Antibody variants against a DNA-binding protein from Enterobacteriaceae

The surface this antibody Fv covered on its target, a DNA-binding protein from Enterobacteriaceae, took in the amino terminus, parts of nearby helices and a loop running between two of them. It mixed nonpolar side chains with charged ones and exposed backbone.

The target sequence was: MLRQSDINQAFRESILRNSKGYQYLHTRDFVSSLVCRGIHLSYSEANRWIERYQSCFADKTPDHTENRLWILRNMGRVM

The starting Fv was: VH: QITLKESGPTLVKPTQTLTLTCTFSGFSPRTNVPQGSWIRQPPGKALEWLASILRENGKYNNPSLKSRLTVTKDTSKNQVVLTMTNMDPVDTATYYCARVAYTLGGKPLLDIWGQGTLVTVSS VL: DIQMTQSPSSLSTSVGDRVTITCRASQDISNYLAWYQQKPGKAPKLLIYAADHLDSGVASRFSGSGSGTDFTFTISSLQPEDVATYFCQQYNNKHLTFGQGTKLEIK

Co-folded model of the target and the binder:
Amino acid sequence: MLRQSDINQAFRESILRNSKGYQYLHTRDFVSSLVCRGIHLSYSEANRWIERYQSCFADKTPDHTENRLWILRNMGRVM
Amino acid sequence: QITLKESGPTLVKPTQTLTLTCTFSGFSPRTNVPQGSWIRQPPGKALEWLASILRENGKYNNPSLKSRLTVTKDTSKNQVVLTMTNMDPVDTATYYCARVAYTLGGKPLLDIWGQGTLVTVSS
Amino acid sequence: DIQMTQSPSSLSTSVGDRVTITCRASQDISNYLAWYQQKPGKAPKLLIYAADHLDSGVASRFSGSGSGTDFTFTISSLQPEDVATYFCQQYNNKHLTFGQGTKLEIK
């Protein structure tokens, strides 16, 4: 049975942190984490899920590919 | 990378019980809730689904074989086990296990298969 | 149970040719249809799910179409490594059923 909690866990596991402390992920890494949990989403489906359920992440992809770069919006005053 | 491997006897005599084990490898124990299916393929013939076991211990057997089949799992070992009673020469086949996965529709899909094990039933 | 009828049972064609295989379900299965490739002595490999979604890493020459009861699998330009048996499989319910397979050979 497909469960929202499994998708949420795969998303959390795909988040990385850069040298400045920002949290980010690429769509490829999220899809890979989903496959490990037995869930198949296309990049387009994964991106729509992020847009719908993870609004605190912003699409910062430089080249308009479906392997998007998602960066957690700053929770502070500037970031 | 996730892999599945079948293990068990390759030669069984008529009337004996076959026990096959499927071992899941290549993922974290915390993300590893084995959900699997057993499928067989007689030489040169079509694939036949035997049984499935899902995360919530949902167990489903092919009705044509239901009294002969038992499927169980051991989550701590990442294993799914098939037991098939009263083996007959017509049961000679390659036996596969496969991982159950899901798409957005929520239906079970077999996405990763083991290499299979040939089980010969003869005197 | 849902019967899957696949045709043709075998097909011999040339490298570069377009290959078409059909699969018919005995009742409506929406788009819950998968296609597998099985090479001799190997396990089936998932190529297509949801009738028309390529699995990750599958070559773009493979495609699928259809919904309901009638489904089509296509190889746009046959390659030597595509010699295999191809199976359709429905997953609309828990009683999984497979087509009888199409053995594809190169002339």
């Amino acid at each position: 049975m497909l469960r929202q909690s499994d998708i949420n866990q795969a998303f959390r596991e795909s988040i990385l942190r850069n040298s400045k402390g920002y949290q980010y992920l690429h769509t490829r890494d999220f899809v890979s984490s989903l496959v490990c949990r037995g869930i198949h989403l296309s990049y387009s489906e994964a991106n729509r899920w992020i847009e719908r359920y993870q609004s605190c992440f912003a699409d910062k992809t430089p080249d308009h590919t479906e392997n998007r770069l998602w960066i957690l919006r700053n929770m502070g005053r500037v970031m | 990378q996730i892999t599945l491997k079948e293990s068990g006897p390759t030669l069984v005599k008529p009337t004996q019980t076959l026990t096959l084990t499927c071992t899941f490898s290549g993922f974290s124990p915390r993300t590893n809730v084995p959900q699997g299916s057993w499928i067989r393929q007689p030489p040169g013939k079509a694939l036949e689904w035997l049984a499935s076991i899902l995360r919530e211990n949902g167990k489903y057997n092919n009705p044509s074989l239901k009294s002969r089949l038992t499927v169980t799992k051991d989550t701590s070992k990442n294993q799914v086990v098939l037991t098939m009673t009263n083996m007959d020469p017509v049961d000679t086949a390659t036996y596969y296990c496969a991982r159950v996965a899901y798409t957005l529709g929520g239906k079970p899909l077999l996405d990763i298969w083991g290499q299979g094990t040939l089980v010969t039933v003869s005197s | 149970d849902i019967q899957m009828t696949q045709s043709p049972s075998s097909l011999s064609t040339s490298v570069g040719d377009r290959v078409t295989i059909t699969c018919r379900a005995s009742q409506d299965i929406s788009n819950y249809l998968a296609w597998y490739q099985q090479k001799p002595g190997k396990a089936p490999k998932l190529l297509i799910y949801a009738a028309d979604h390529l699995d990750s890493g599958v070559a773009s020459r493979f495609s699928g179409s259809g919904s309901g009861t009638d489904f089509t699998f296509t190889i746009s330009s046959l390659q030597p490594e595509d010699v295999a048996t191809y199976f359709c499989q429905q997953y609309n319910n828990k009683h999984l059923t497979f087509g009888q397979g199409t053995k594809l050979e190169i002339k």

Every structure and effect on binding here was computed, so each is a presumably reasonable guess and not a measurement. HC and LC mark the binder's heavy and light chains, each numbered sequentially.

The first mutant paired HC p.Tyr102Gly with HC p.Asp111Gly and was predicted to bind far worse than the starting design, our initial baseline. In CDR-H3, HC Tyr102 had rested against target Met1 and Leu2, hydrogen bonded to the Met1 backbone, and paired its own backbone with target Gly38 and His40. HC Asp111 had hydrogen bonded to that same histidine. The mutant could not be placed reliably, and the two swaps' effects could not be separated.

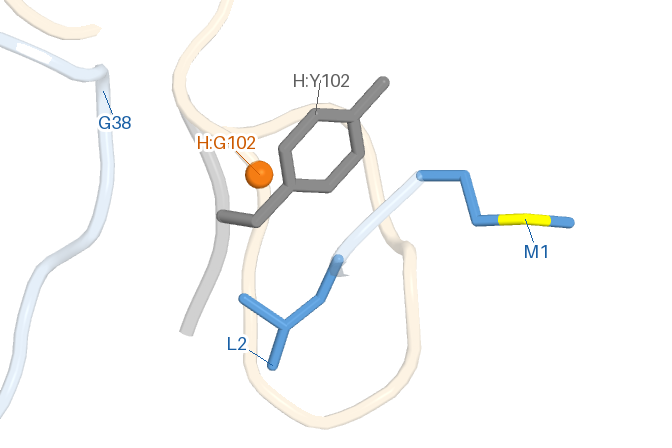
HC p.Tyr102Gly is laid onto the baseline pose, with the old residue gray, the new one orange, and target Met1, Leu2 and Gly38 blue. The close-ups each come from a single predicted structure, whose polar contacts are dashed; the text follows the consensus of the predictions, so the two can differ.

HC p.Tyr102Lys, on its own, gave a far poorer predicted binder, with no trustworthy pose. A flexible, charged lysine was presumably a poor substitute for a ring lying against nonpolar target Met1 and Leu2.

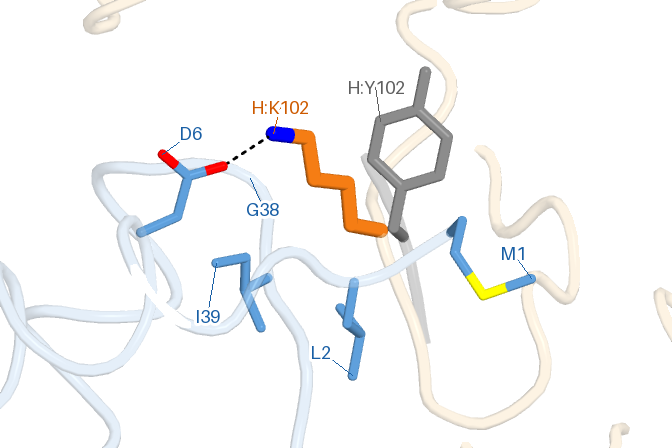
HC p.Tyr102Lys is shown with target Met1, Leu2, Asp6, Gly38 and Ile39.

Next, HC p.Asp111His was expected to enhance affinity. Histidine kept the hydrogen bond and packing with target His40 and also reached Val35, perhaps because its ring offered more surface than a carboxylate. HC Ile2 gained contact with target Val35 too, while HC Ala101 traded target Gly38 for Ile39 and His40. This became the baseline.

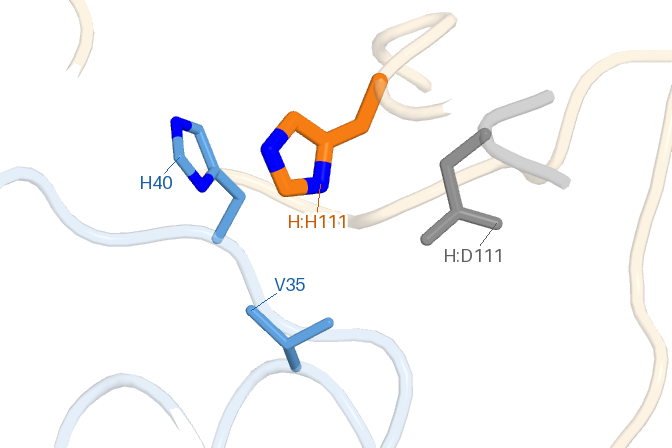
HC p.Asp111His is shown with target Val35 and His40.

Together, HC p.Tyr102Ile and HC p.His111Pro left predicted affinity about unchanged, and the baseline stood. Isoleucine lost target Met1 but kept Leu2 and the backbone pairing, suggesting that another bulky hydrophobe could serve here. Proline retained only packing against target His40. Some HC contacts with target Cys36 and Arg37 disappeared, while LC Ser56 gained a hydrogen bond to the target Tyr43 backbone.

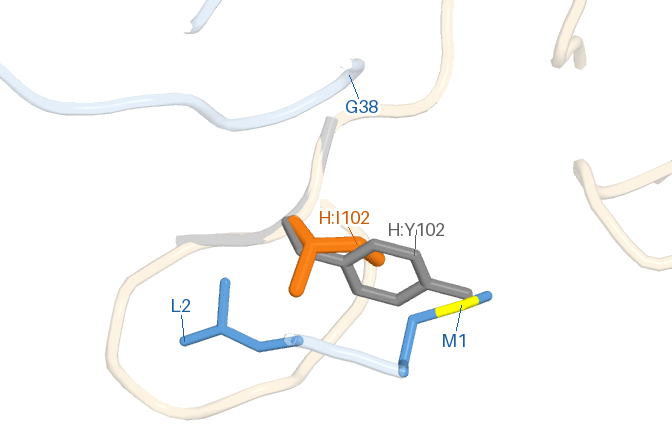
HC p.Tyr102Ile appears beside target Met1, Leu2 and Gly38.

With HC p.Gly106Arg and LC p.Tyr49Leu, the Fv was much less likely to bind, by the model. The CDR-H3 glycine had only grazed target Leu2. The framework tyrosine had lain against target His40 and Glu45, hydrogen bonding to Glu45 and the Ser42 backbone. Arginine's bulk and charge or the loss of tyrosine could have been responsible, but no dependable pose emerged.

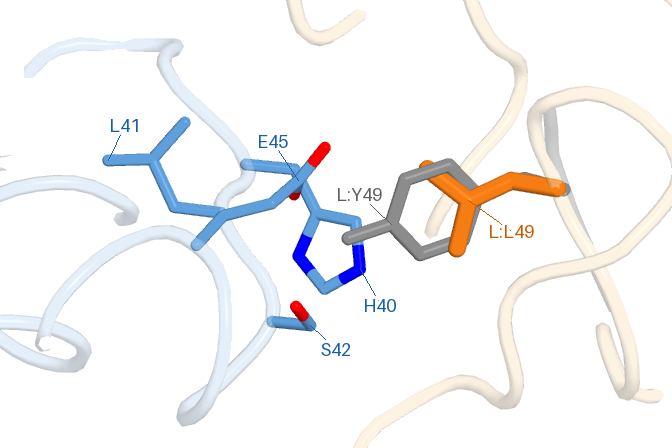
LC p.Tyr49Leu is laid onto the baseline pose near target His40, Leu41, Ser42 and Glu45.

The pair HC p.Thr31Gln and HC p.Arg55Leu was expected to reduce affinity. In CDR-H1, glutamine still touched target Cys36 but lost threonine's hydrogen bond to that backbone and its contact with Arg37. In CDR-H2, leucine met target Met1 and removed a like-charge approach to Arg3, but gave up a salt bridge to Asp6 and a hydrogen bond to the Arg37 backbone. Packing elsewhere thinned as well, and the losses apparently outweighed the relief.

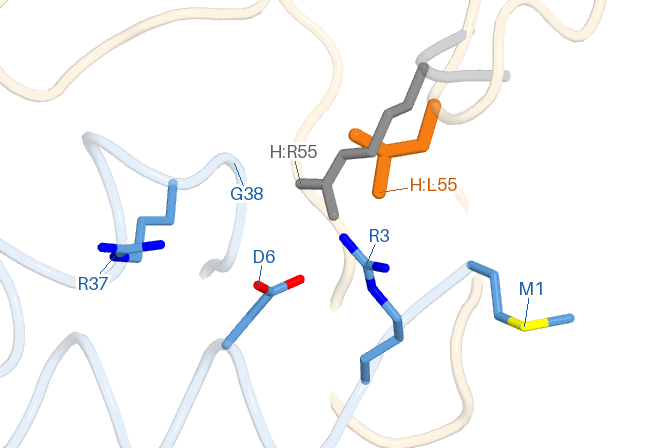
HC p.Arg55Leu is shown among target Met1, Arg3, Asp6, Arg37 and Gly38.

A mutant carrying HC p.Thr31Asn and LC p.Asp55Glu was predicted to bind better. Asparagine stayed against target Cys36 and Arg37, exchanging the bond to the Cys36 backbone for hydrogen bonds to Glu13 and Arg37, as suits an amide that can both donate and accept. In CDR-L2, glutamate preserved the hydrogen bond to target His40. HC Arg55 no longer sat close to target Arg3, though some LC contacts with target Glu45 were lost. Both swaps entered the baseline, with neither isolated as the cause.

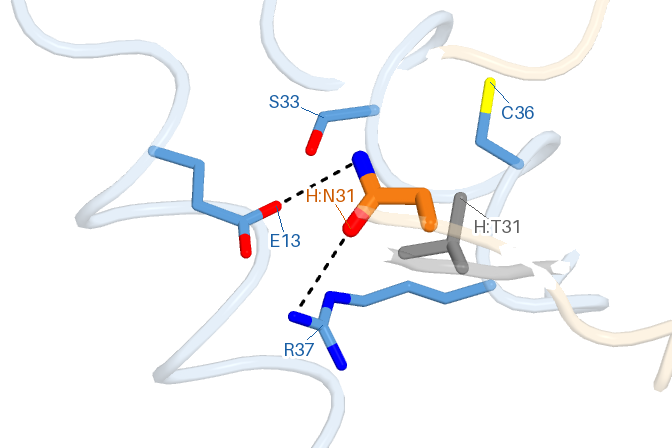
HC p.Thr31Asn appears with target Glu13, Ser33, Cys36 and Arg37.

HC p.Asn31Trp made an about equally good predicted binder and was not kept. Tryptophan let go of target Cys36 and Arg37 but both leaned on and hydrogen bonded to Glu13, possibly an even trade. HC Arg55 again approached target Arg3.

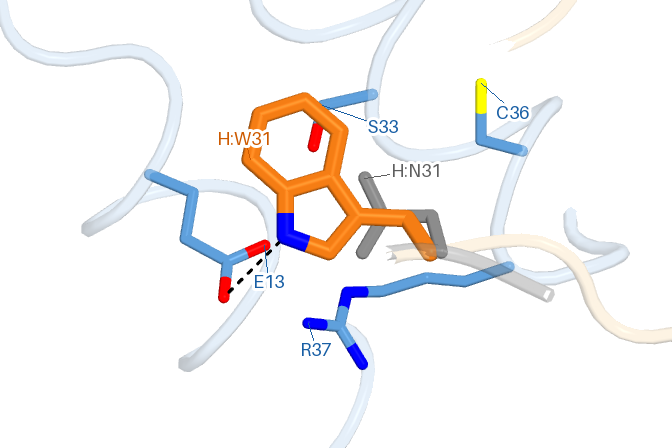
HC p.Asn31Trp appears with target Glu13, Ser33, Cys36 and Arg37.

Combining HC p.Leu104Gln with LC p.Tyr49Arg was expected to reduce affinity sharply. The CDR-H3 leucine had covered target Leu41 and Glu45, while the tyrosine had met His40 and the Ser42 backbone. More polar side chains may have suited this patch badly, although the lack of a credible pose left that uncertain.

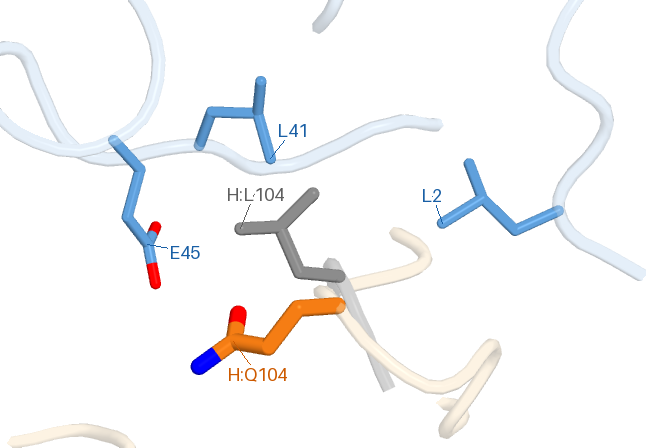
HC p.Leu104Gln is laid onto the baseline pose near target Leu2, Leu41 and Glu45.

The mutant with HC p.Val100Tyr and HC p.Thr103Trp was expected to be a much weaker binder. The valine had merely brushed target Gly38, and the threonine Leu2 and His40. No reliable arrangement was found, perhaps because large rings crowded or reshaped CDR-H3 around its backbone pairing.

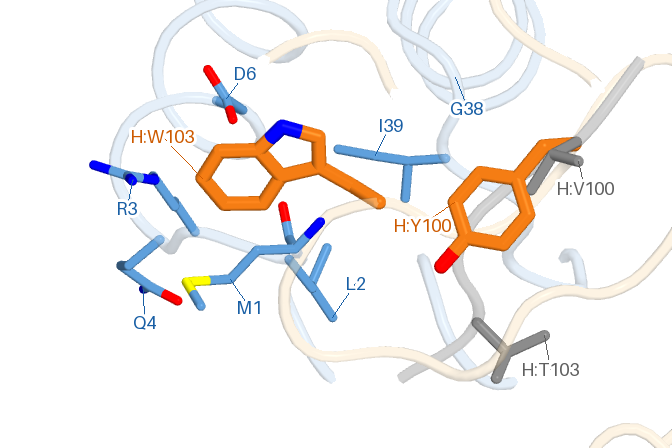
HC p.Thr103Trp and HC p.Val100Tyr are laid onto the baseline pose near target Met1, Leu2, Arg3, Gln4, Asp6, Gly38 and Ile39.

Tried alone, HC p.Tyr102Gly was predicted to bind far worse and yielded no convincing pose. Glycine can still form backbone hydrogen bonds, so the side chain probably mattered, by covering the target's amino terminus or by steadying the loop.

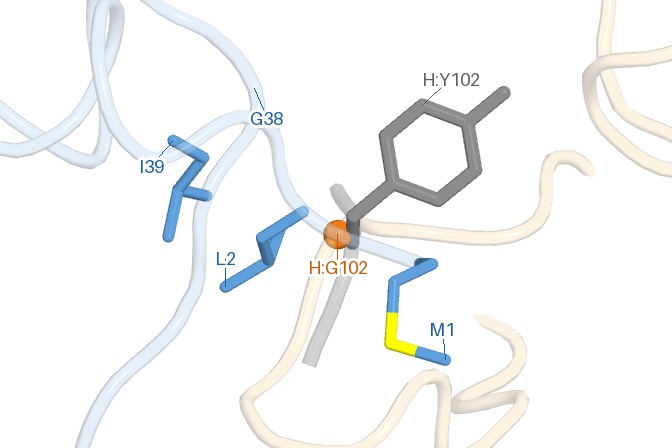
HC p.Tyr102Gly is shown with target Met1, Leu2, Gly38 and Ile39.

HC p.Ser28Thr made little difference to expected affinity and was not retained. This CDR-H1 serine had scarcely reached target Cys36, and threonine made no consistent contact, as might be expected at the rim of an interface.

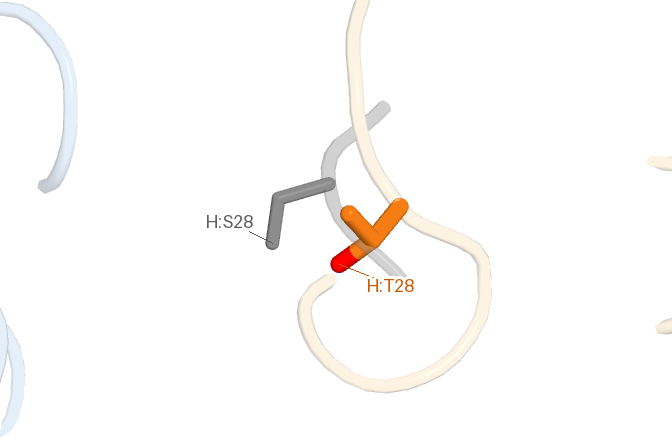
HC p.Ser28Thr is shown with no target residue near enough to draw.

HC p.Gly106Asp with LC p.Tyr49Val produced a better predicted binder. Where glycine had hardly touched, aspartate settled against target Met1 and Leu2 and hydrogen bonded to the Leu2 backbone. Valine kept contact with target His40 but lost the bond to Ser42, and LC His53 regained target Glu45. The new hold on the amino terminus plausibly helped, though neither swap was tested alone. Both joined the baseline.

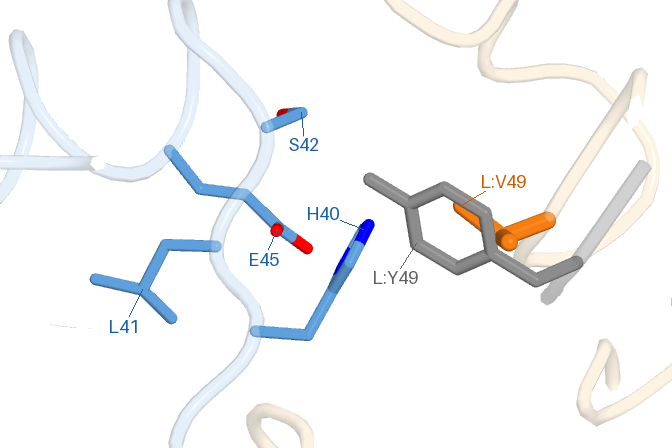
LC p.Tyr49Val appears beside target His40, Leu41, Ser42 and Glu45.

With HC p.His111Tyr and LC p.His53Lys, the Fv was less likely to bind, by the model. Tyrosine touched target Val35 and His40 just as histidine had. In CDR-L2, lysine kept target Ser42 but lost Glu45, despite its complementary charge. That loss may have contributed, but the contacts did not settle which swap was responsible.

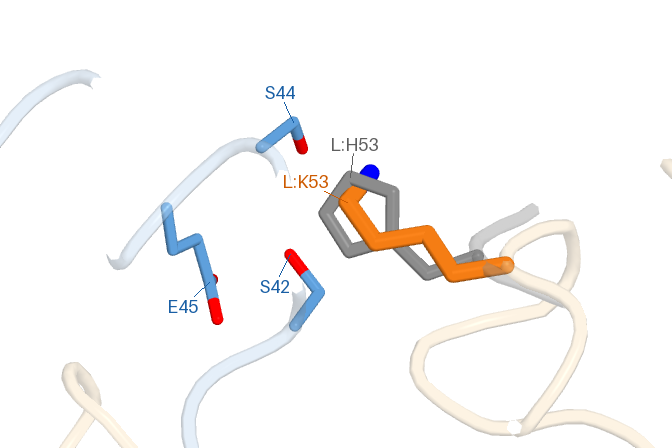
LC p.His53Lys is shown with target Ser42, Ser44 and Glu45.

HC p.Asn31Gln plus HC p.Arg55Phe was expected to give a weaker binder. The longer amide kept target Cys36 but lost its packing and hydrogen bond with Arg37, which HC Val33 also released. HC Arg55, which by now simply rested on target Met1, gave way to a ring that only skimmed Met1 and Arg37. A looser grip on target Arg37 was one plausible cause.

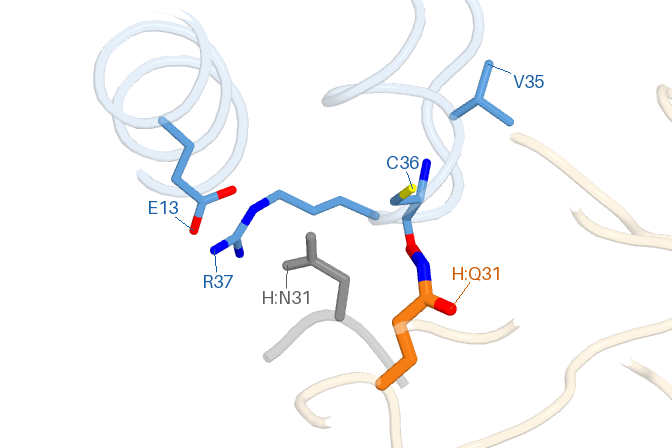
HC p.Asn31Gln appears with target Glu13, Val35, Cys36 and Arg37.

The mutant pairing HC p.Asn31Trp with HC p.His111Asn was predicted to bind far worse. Tryptophan kept only packing against target Arg37, while the new asparagine lost target Val35 and hardly reached His40. The pose shifted, and HC Arg99 lost its hydrogen bond to the target Cys36 backbone. Since tryptophan had been tolerated before, suspicion fell on HC p.His111Asn, although that earlier test used a different baseline.

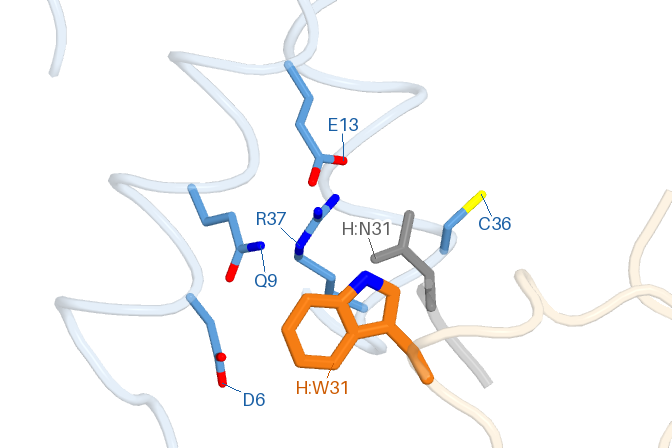
HC p.Asn31Trp is shown with target Asp6, Gln9, Glu13, Cys36 and Arg37.

The best design overall thus carried HC p.Thr31Asn, HC p.Gly106Asp, HC p.Asp111His, LC p.Tyr49Val and LC p.Asp55Glu. It was predicted to bind far better than the start, with a confidently modelled interface.

Its sequence was: VH: QITLKESGPTLVKPTQTLTLTCTFSGFSPRNNVPQGSWIRQPPGKALEWLASILRENGKYNNPSLKSRLTVTKDTSKNQVVLTMTNMDPVDTATYYCARVAYTLGDKPLLHIWGQGTLVTVSS VL: DIQMTQSPSSLSTSVGDRVTITCRASQDISNYLAWYQQKPGKAPKLLIVAADHLESGVASRFSGSGSGTDFTFTISSLQPEDVATYFCQQYNNKHLTFGQGTKLEIK

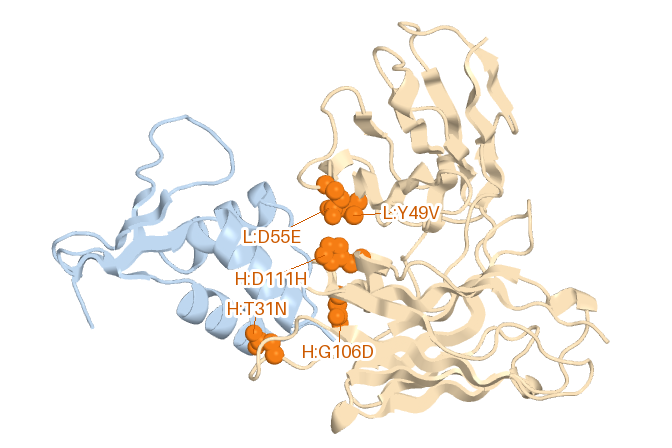
The whole final complex shows the target in pale blue, the binder in pale orange and the changed side chains as orange spheres.

So what did this target want from a binder? The predictions favored a CDR-H3 that paired its backbone with target Gly38 and His40 and held a bulky, largely nonpolar side chain at HC 102 against target Leu2. They favored histidine at HC 111, spanning target Val35 and His40, with HC Arg99 bonding to the target backbone and HC Leu104 covering target Leu41. As pairs, they favored HC Asn31 at target Arg37 with LC Glu55 at target His40, and HC Asp106 at the target's amino terminus with a compact LC Val49.

The clearest things to avoid were glycine and lysine at HC 102. On the less certain evidence of double swaps, the predictions also disfavored large rings at HC 100 and 103, glutamine at HC 31 alongside a hydrophobe at HC 55, glutamine at HC 104, asparagine or tyrosine at HC 111, and new positive charges at HC 106, LC 49 or LC 53.